Scientist: The target is the FAD assembly factor SdhE from Phyllobacteriaceae: MTGTTRSSHDLDPRRRRALVRSWRRGTREMDLVLGGFADAEIDRLSEDELAQYEALLEVPDTQLFKWVTGEATVEPLHDTPLFARILATRAN

The starting design is an 89-residue minibinder: SRRRELIRQIRELIRELEKVLKKGIGEDSRNEIFIMVLQVVSLEARRKHKKVFRKFFKELKKAGKSKKGIKKAVENFIKDLKKELKKLQ

What does the site look like?

Colleague: The target offers helical residues, including Arg28, Glu29, Leu32, Val33, Phe65, Val68, Thr69 and Leu87, alongside loop residues such as Gly70, Glu71 and Arg90. The binder meets them with its second, third and fourth helices. Every structure and verdict here is computed, with nothing measured.

Scientist: Each step edits the incumbent, the best design so far, and is compared with it. What does Asn31→Asp/Gln39→Lys do in the second helix?

Colleague: It comes out ahead in the prediction and becomes the incumbent. Asp31 keeps asparagine's contact with target Leu32 and adds a salt bridge to Arg28, while position 39 moves from target Arg90 to Thr89. The new charge pair is a plausible cause, though the edits arrive together.

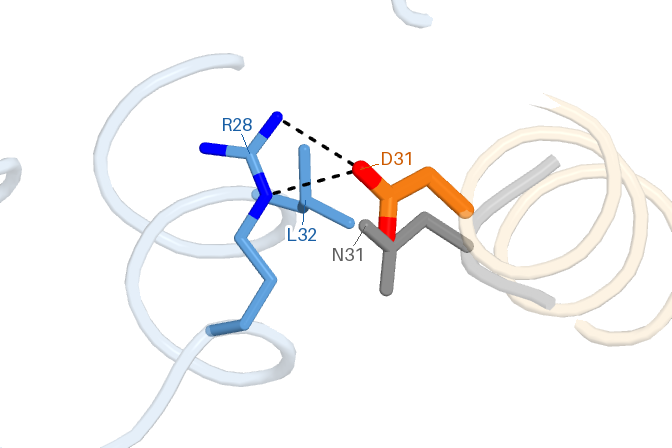
Asn31→Asp beside target Arg28 and Leu32, with the old side chain gray, the new one orange and target residues blue. Throughout, dashed lines are the polar contacts of just the one model drawn; only those that persist from model to model count as bonds in the text.

Scientist: And Phe34→Leu/Phe57→Ile, in the second and fourth helices?

Colleague: The modelled interface deteriorates sharply, and the binder cannot be placed reliably. Phe34 lies against target Glu29, Val33 and Phe65, and Phe57 against Thr69. Smaller aliphatic side chains probably cannot cover the same surface as these rings.

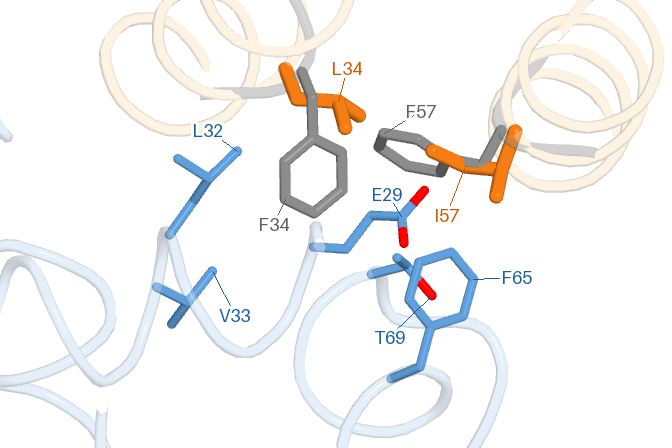
Phe34→Leu/Phe57→Ile laid onto the earlier pose, with target Glu29, Val33, Phe65 and Thr69.

Scientist: What about Leu43→Gly in the third helix, as Leu43→Gly/Phe57→Leu?

Colleague: That is predicted to be severely damaging, with no dependable placement. Glycine removes the side chain that rests on target Leu87 and may loosen the helix, while the ring over Thr69 goes too. Either loss could be responsible.

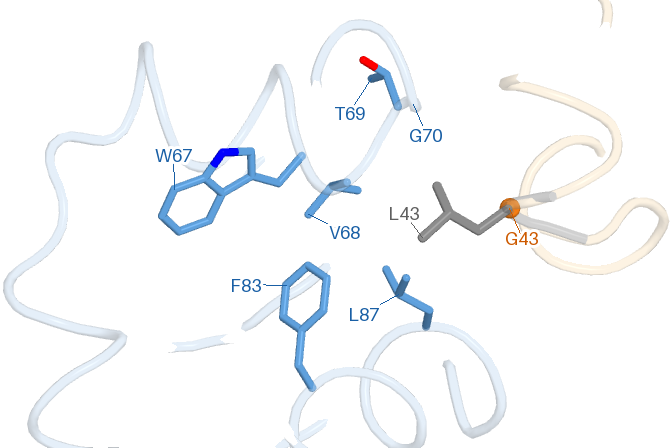
Leu43→Gly near target Val68, Phe83 and Leu87.

Scientist: How does Arg46→Trp/Arg47→Tyr fare in that helix?

Colleague: It falls far behind in the prediction, and the docking is uncertain. In the incumbent, Arg46 hydrogen-bonds to the backbone of target Val68 and Thr69, and Arg47 touches Gly70. Stiff rings seem poor substitutes for flexible side chains that can reach backbone carbonyls.

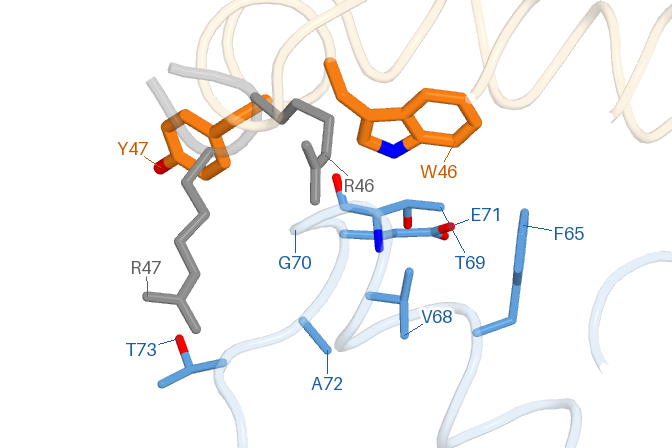
Arg46→Trp/Arg47→Tyr near target Val68, Thr69 and Gly70.

Scientist: What happens with Leu38→Met/Arg46→Thr?

Colleague: The modelled interface deteriorates greatly. Second-helix position 38 leaves target Val68 for Arg90. Thr46 keeps a hydrogen bond to the Thr69 backbone but loses the one to Val68, and binder Lys61 loses its salt bridge with target Glu29. Both edits give up Val68, which may explain the cost.

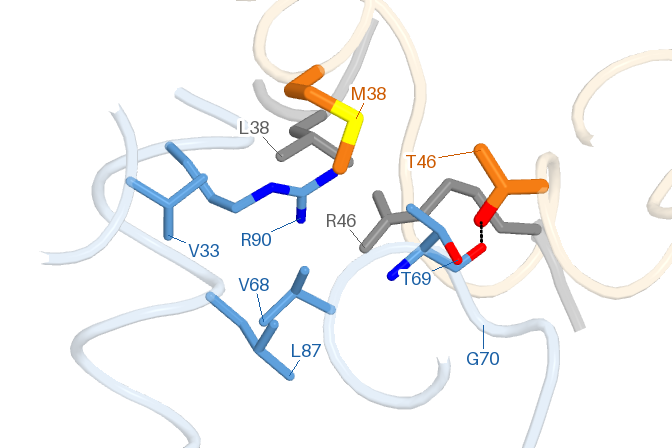
Leu38→Met/Arg46→Thr with target Val68, Thr69 and Arg90.

Scientist: And Asp31→Glu/Phe57→Asp?

Colleague: The pair is predicted to be very damaging, leaving no trustworthy arrangement. Glutamate retains the charge that pairs with target Arg28, though with longer reach. Aspartate puts a charge where a ring covers Thr69. I suspect that harsher substitution, but nothing separates them.

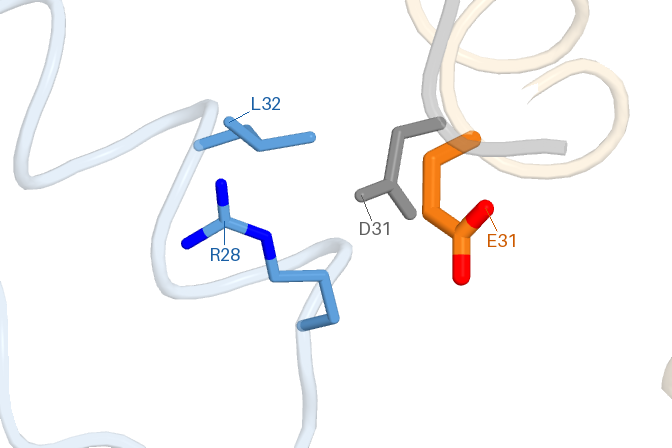
Asp31→Glu beside target Arg28 and Leu32.

Scientist: Where does Arg46→Gln/Arg47→Thr land?

Colleague: It comes out behind in the prediction. Gln46 still touches target Thr69 but lacks arginine's backbone hydrogen bonds. Thr47 gains one to Gly70, apparently too little compensation. Binder Leu38 also parts from target Val68, and binder Lys61 loses its salt bridge to Glu29.

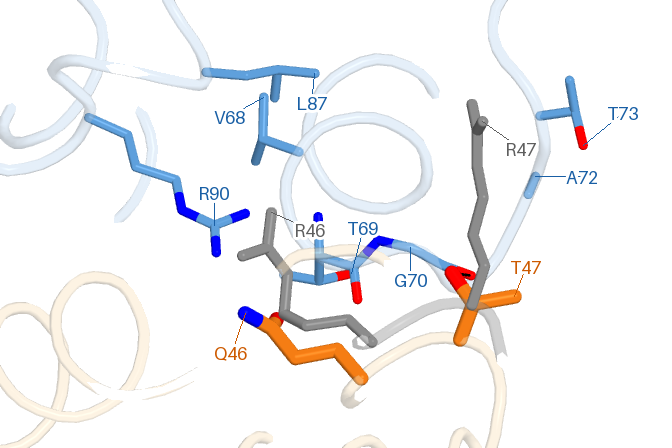
Arg46→Gln/Arg47→Thr with target Val68, Thr69 and Gly70.

Scientist: What of Lys39→Glu/Arg54→His?

Colleague: The modelled interface deteriorates. Position 39 trades target Thr89 for Arg90, without forming a salt bridge. In the fourth helix, His54 keeps arginine's contact with target Glu71 and adds a hydrogen bond. These contacts don't explain the decline.

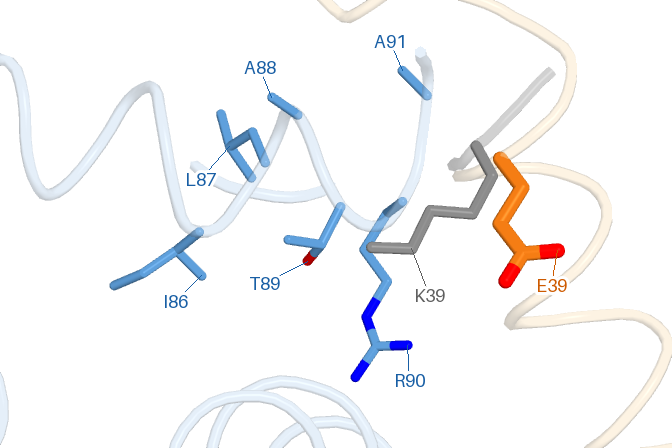
Lys39→Glu near target Thr89 and Arg90.

Scientist: How about Arg30→His/Arg47→Lys?

Colleague: It is predicted to be advantageous, so both edits enter the incumbent. In the second helix, Arg30's salt bridge with target Glu29 gives way to a His30 hydrogen bond, and histidine nestles against Arg28 and Glu29. Lys47 stays on target Gly70, and binder Lys61 settles against Glu29. A compact, mostly neutral ring may suit a spot beside positive Arg28, although its contribution isn't isolated.

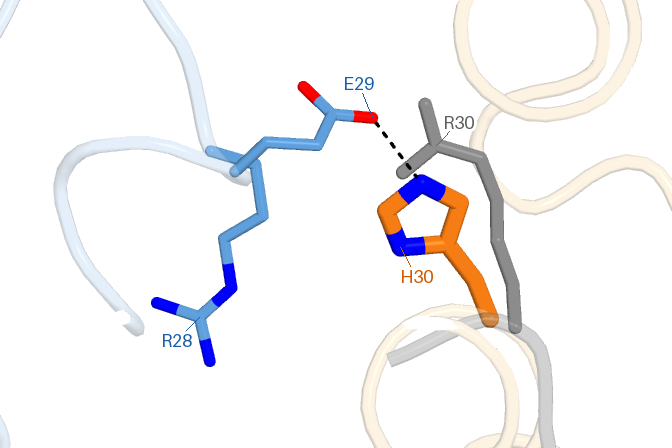
Arg30→His beside target Arg28 and Glu29.

Scientist: And Lys50→Arg/Arg54→Ala, both in the fourth helix?

Colleague: The modelled interface improves, and this becomes the incumbent. Lys50 only grazes the target loop, whereas Arg50 hydrogen-bonds to the backbone of Gly70 and Glu71 and lies along Glu71. Ala54 still touches Glu71. Arginine's broad donor group suits exposed carbonyls, and alanine may leave it room. Target Phe65 also exchanges contact with binder Phe34 for binder Lys61.

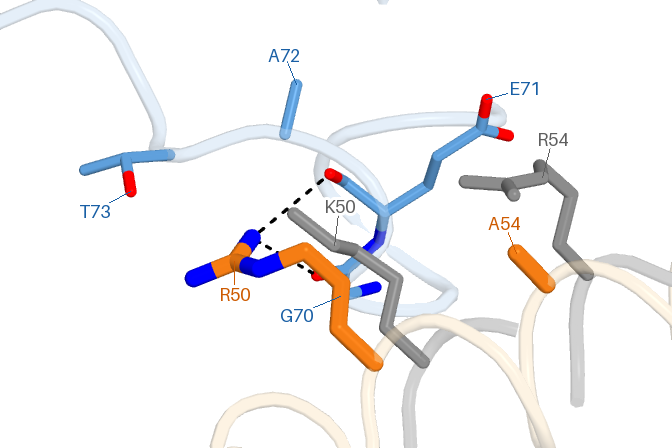
Lys50→Arg/Arg54→Ala at target Gly70 and Glu71.

Scientist: What does Leu21→Glu/Asp31→Phe do?

Colleague: It comes out behind in the prediction. Phe31 touches target Arg28, Glu29 and Leu32 but forfeits the salt bridge, and binder His30 and Lys61 lose some packing. First-helix position 21 has no lasting target contact either way, though glutamate there could disturb the fold.

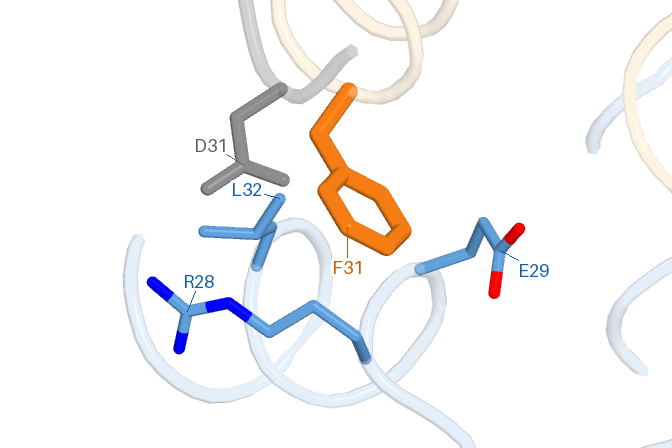
Asp31→Phe with target Arg28, Glu29 and Leu32.

Scientist: What about Leu38→Ala/Val40→Gly in the second helix?

Colleague: The prediction puts it far behind. Leu38 rests on target Val68, with a backbone-mediated hydrogen bond to Arg90, while Ala38 only brushes Val68 and Leu87. Val40 has no persistent target contact, and Gly40 just skims Thr89. The binder shifts, breaking the hydrogen bonds from His30 to target Glu29 and Arg46 to target Thr69. Lost bulk and a floppier helix could both contribute.

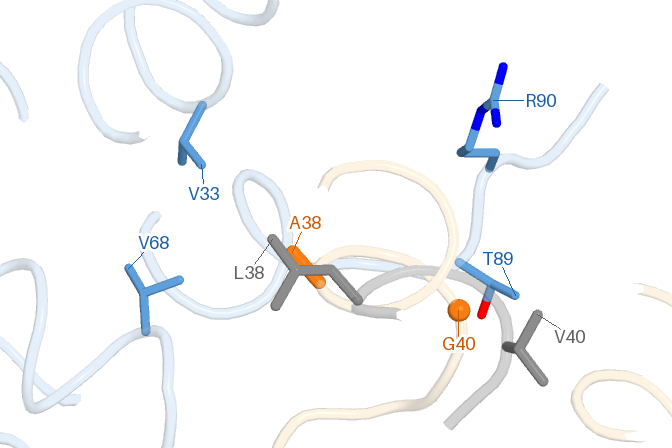
Leu38→Ala/Val40→Gly near target Val68, Thr89 and Arg90.

Scientist: And the combination Asp31→Phe/Leu38→Ala?

Colleague: It is predicted to be heavily damaging, with no credible docking. It removes both the charge facing target Arg28 and the bulk against Val68. The drop exceeds that of Phe31 with Glu21, which suggests that shrinking Leu38 is costly.

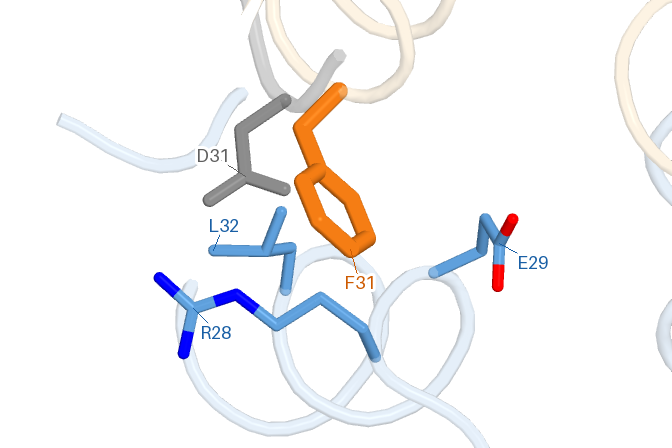
Asp31→Phe near target Arg28, Glu29 and Leu32.

Scientist: How does Asp31→Phe/Val40→Gly compare with the incumbent?

Colleague: The modelled interface deteriorates steeply. Phe31 again replaces the salt bridge with packing around target Arg28, and Gly40 hardly reaches Thr89. Binder Lys39 gains hydrogen bonds to target Ile86 and Thr89, but Arg46 lets go of target Thr69. Both Gly40 variants shift position, so valine may support the binder's shape.

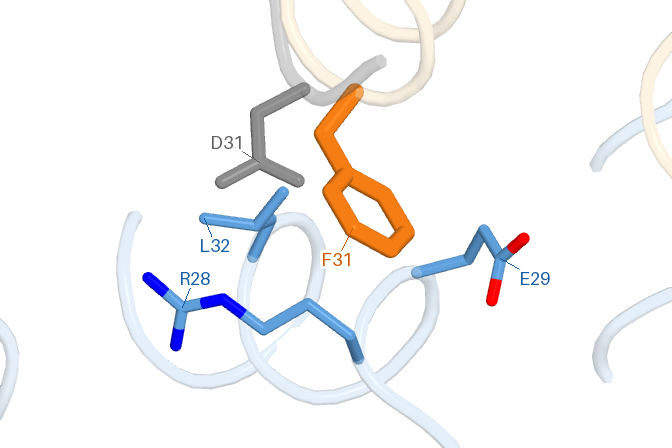
Asp31→Phe alongside target Arg28, Glu29 and Leu32.

Scientist: What happens with Ser42→Asp/His49→Tyr, in the loops?

Colleague: It is predicted to be tolerated, coming out about level, and the incumbent stays. Neither position holds a stable contact with the target before or after, which probably explains the indifference.

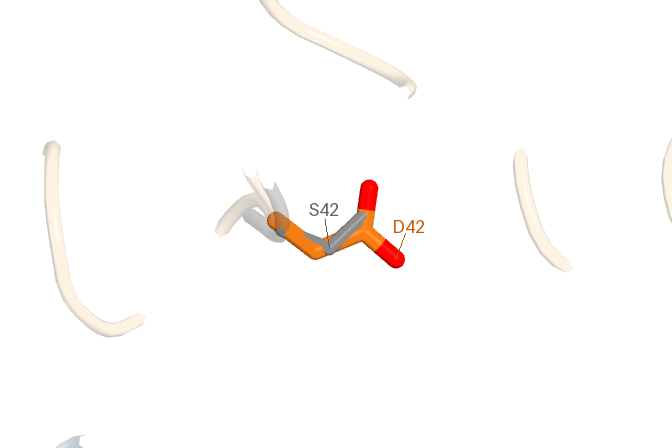
Ser42→Asp, with no target residue close enough to draw.

Scientist: And Arg46→Ala/Ala54→Ile?

Colleague: That comes out far behind in the prediction. Ala46 loses arginine's hold on target Val68 and Thr69. Ile54 still touches target Glu71, but binder Arg50 loses its grip on Gly70 and Glu71. Isoleucine might crowd Arg50, or Arg50 might depend on Arg46.

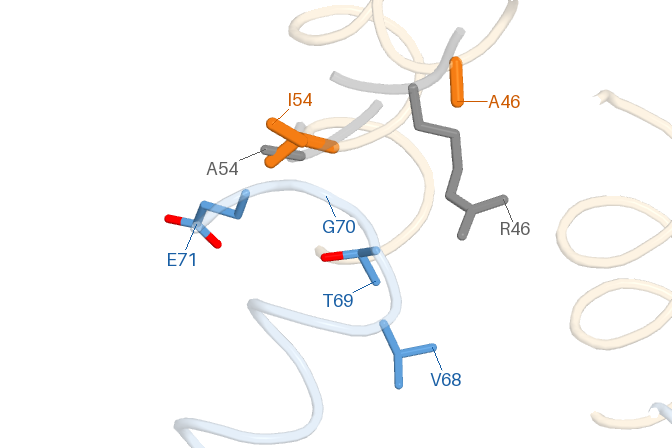
Arg46→Ala/Ala54→Ile with target Val68, Thr69, Gly70 and Glu71.

Scientist: What about His30→Lys/Arg46→Ser?

Colleague: It is predicted to be strongly damaging. Lys30 scarcely meets target Glu29, losing histidine's hydrogen bond and packing, and Ser46 makes no sustained contact. Binder Arg50 releases the target loop again, this time with Ala54 unchanged. That suggests Arg46 helps hold Arg50 in position.

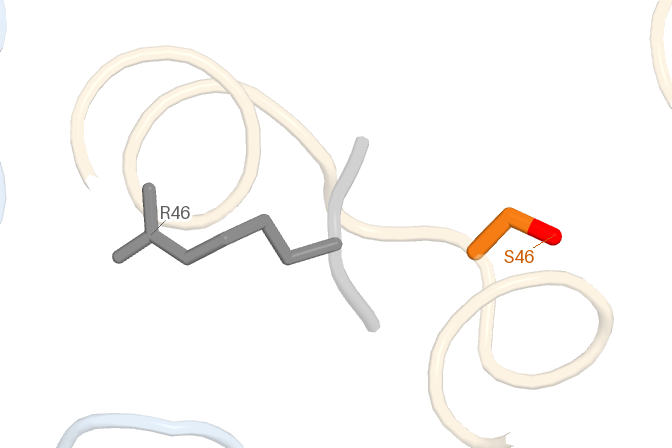
Arg46→Ser, with the old binder laid onto the new pose and no target residue near enough to draw.

Scientist: How does Asp31→Thr/Leu38→Trp turn out?

Colleague: The modelled interface deteriorates. Thr31 swaps the salt bridge to target Arg28 for a hydrogen bond to Glu29. Trp38 spreads across target Val33, Val68, Leu87 and Arg90 and hydrogen-bonds to the Thr89 backbone. But the binder moves, separating its His30 from Glu29 and breaking Arg46's bond to Val68. The large ring may gain contacts at its neighbours' expense.

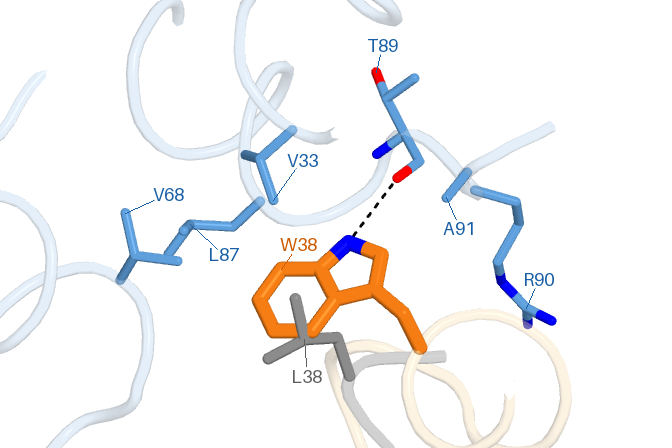
Leu38→Trp among target Val33, Val68, Leu87, Thr89 and Arg90.

Scientist: And Phe34→Trp/Phe57→Leu?

Colleague: It ends up far behind in the prediction, without a reliable placement. In the incumbent, Phe34 covers target Glu29 and Val33, and Phe57 covers Phe65 and Thr69. Tryptophan may be too large and leucine too small. Every variant replacing Phe57 loses its defined docking, though each carries another edit.

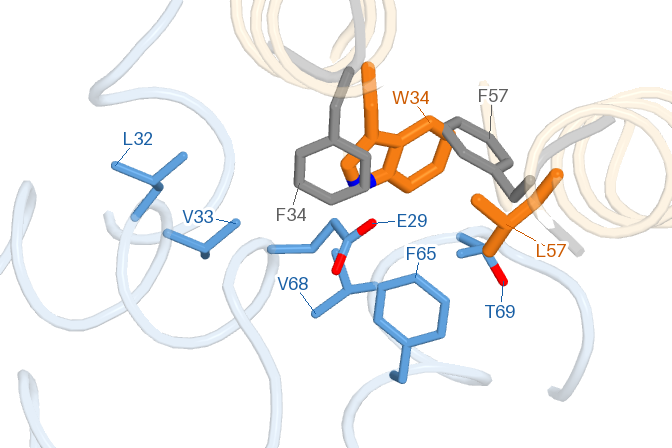
Phe34→Trp/Phe57→Leu with target Glu29, Val33, Phe65 and Thr69.

Scientist: Which design is best overall?

Colleague: The one carrying Arg30→His/Asn31→Asp/Gln39→Lys/Arg47→Lys/Lys50→Arg/Arg54→Ala. It comes out far ahead of the start in the prediction, with a confidently modelled interface.

Its sequence is: SRRRELIRQIRELIRELEKVLKKGIGEDSHDEIFIMVLKVVSLEARKKHRKVFAKFFKELKKAGKSKKGIKKAVENFIKDLKKELKKLQ

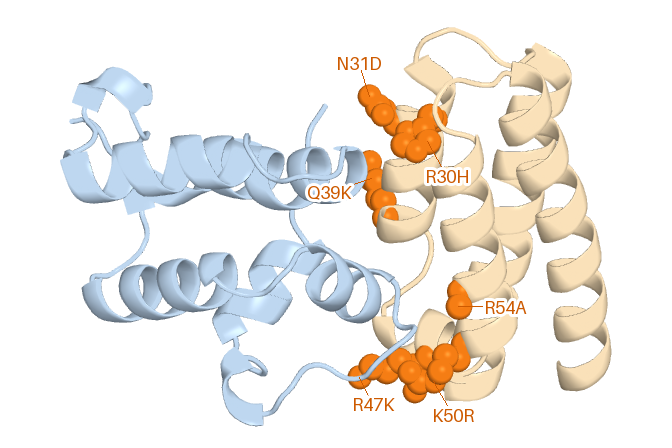
The final complex, with the target pale blue, the binder pale orange and side chains that differ from the start as orange spheres.

Scientist: So what does this target want from a binder?

Colleague: The predictions favor a hydrophobic centre with well-placed polar edges, although paired edits leave individual credit uncertain. In the centre, they favor binder Phe34 against target Glu29 and Val33, Phe57 against Phe65 and Thr69, and medium-sized leucines at 38 and 43 against Val68 and Leu87.

At one edge, they favor long hydrogen-bond donors: binder Arg46 for the backbone of target Val68 and Thr69, and Arg50 for that of Gly70 and Glu71, with Lys47 and a small Ala54 nearby. At the other, they favor a short acid at binder position 31 facing target Arg28, and histidine at 30 bonding to Glu29. Binder Ile35 and Lys39 rest against target Arg90 in the final model, while binder loop positions 42 and 49 appear permissive.

They argue against replacing Arg46 or either phenylalanine, resizing Leu38, removing the charge at 31, or putting glycine at helical positions 40 and 43. Extra contacts seem to offer little when they displace the binder from the ones it already has.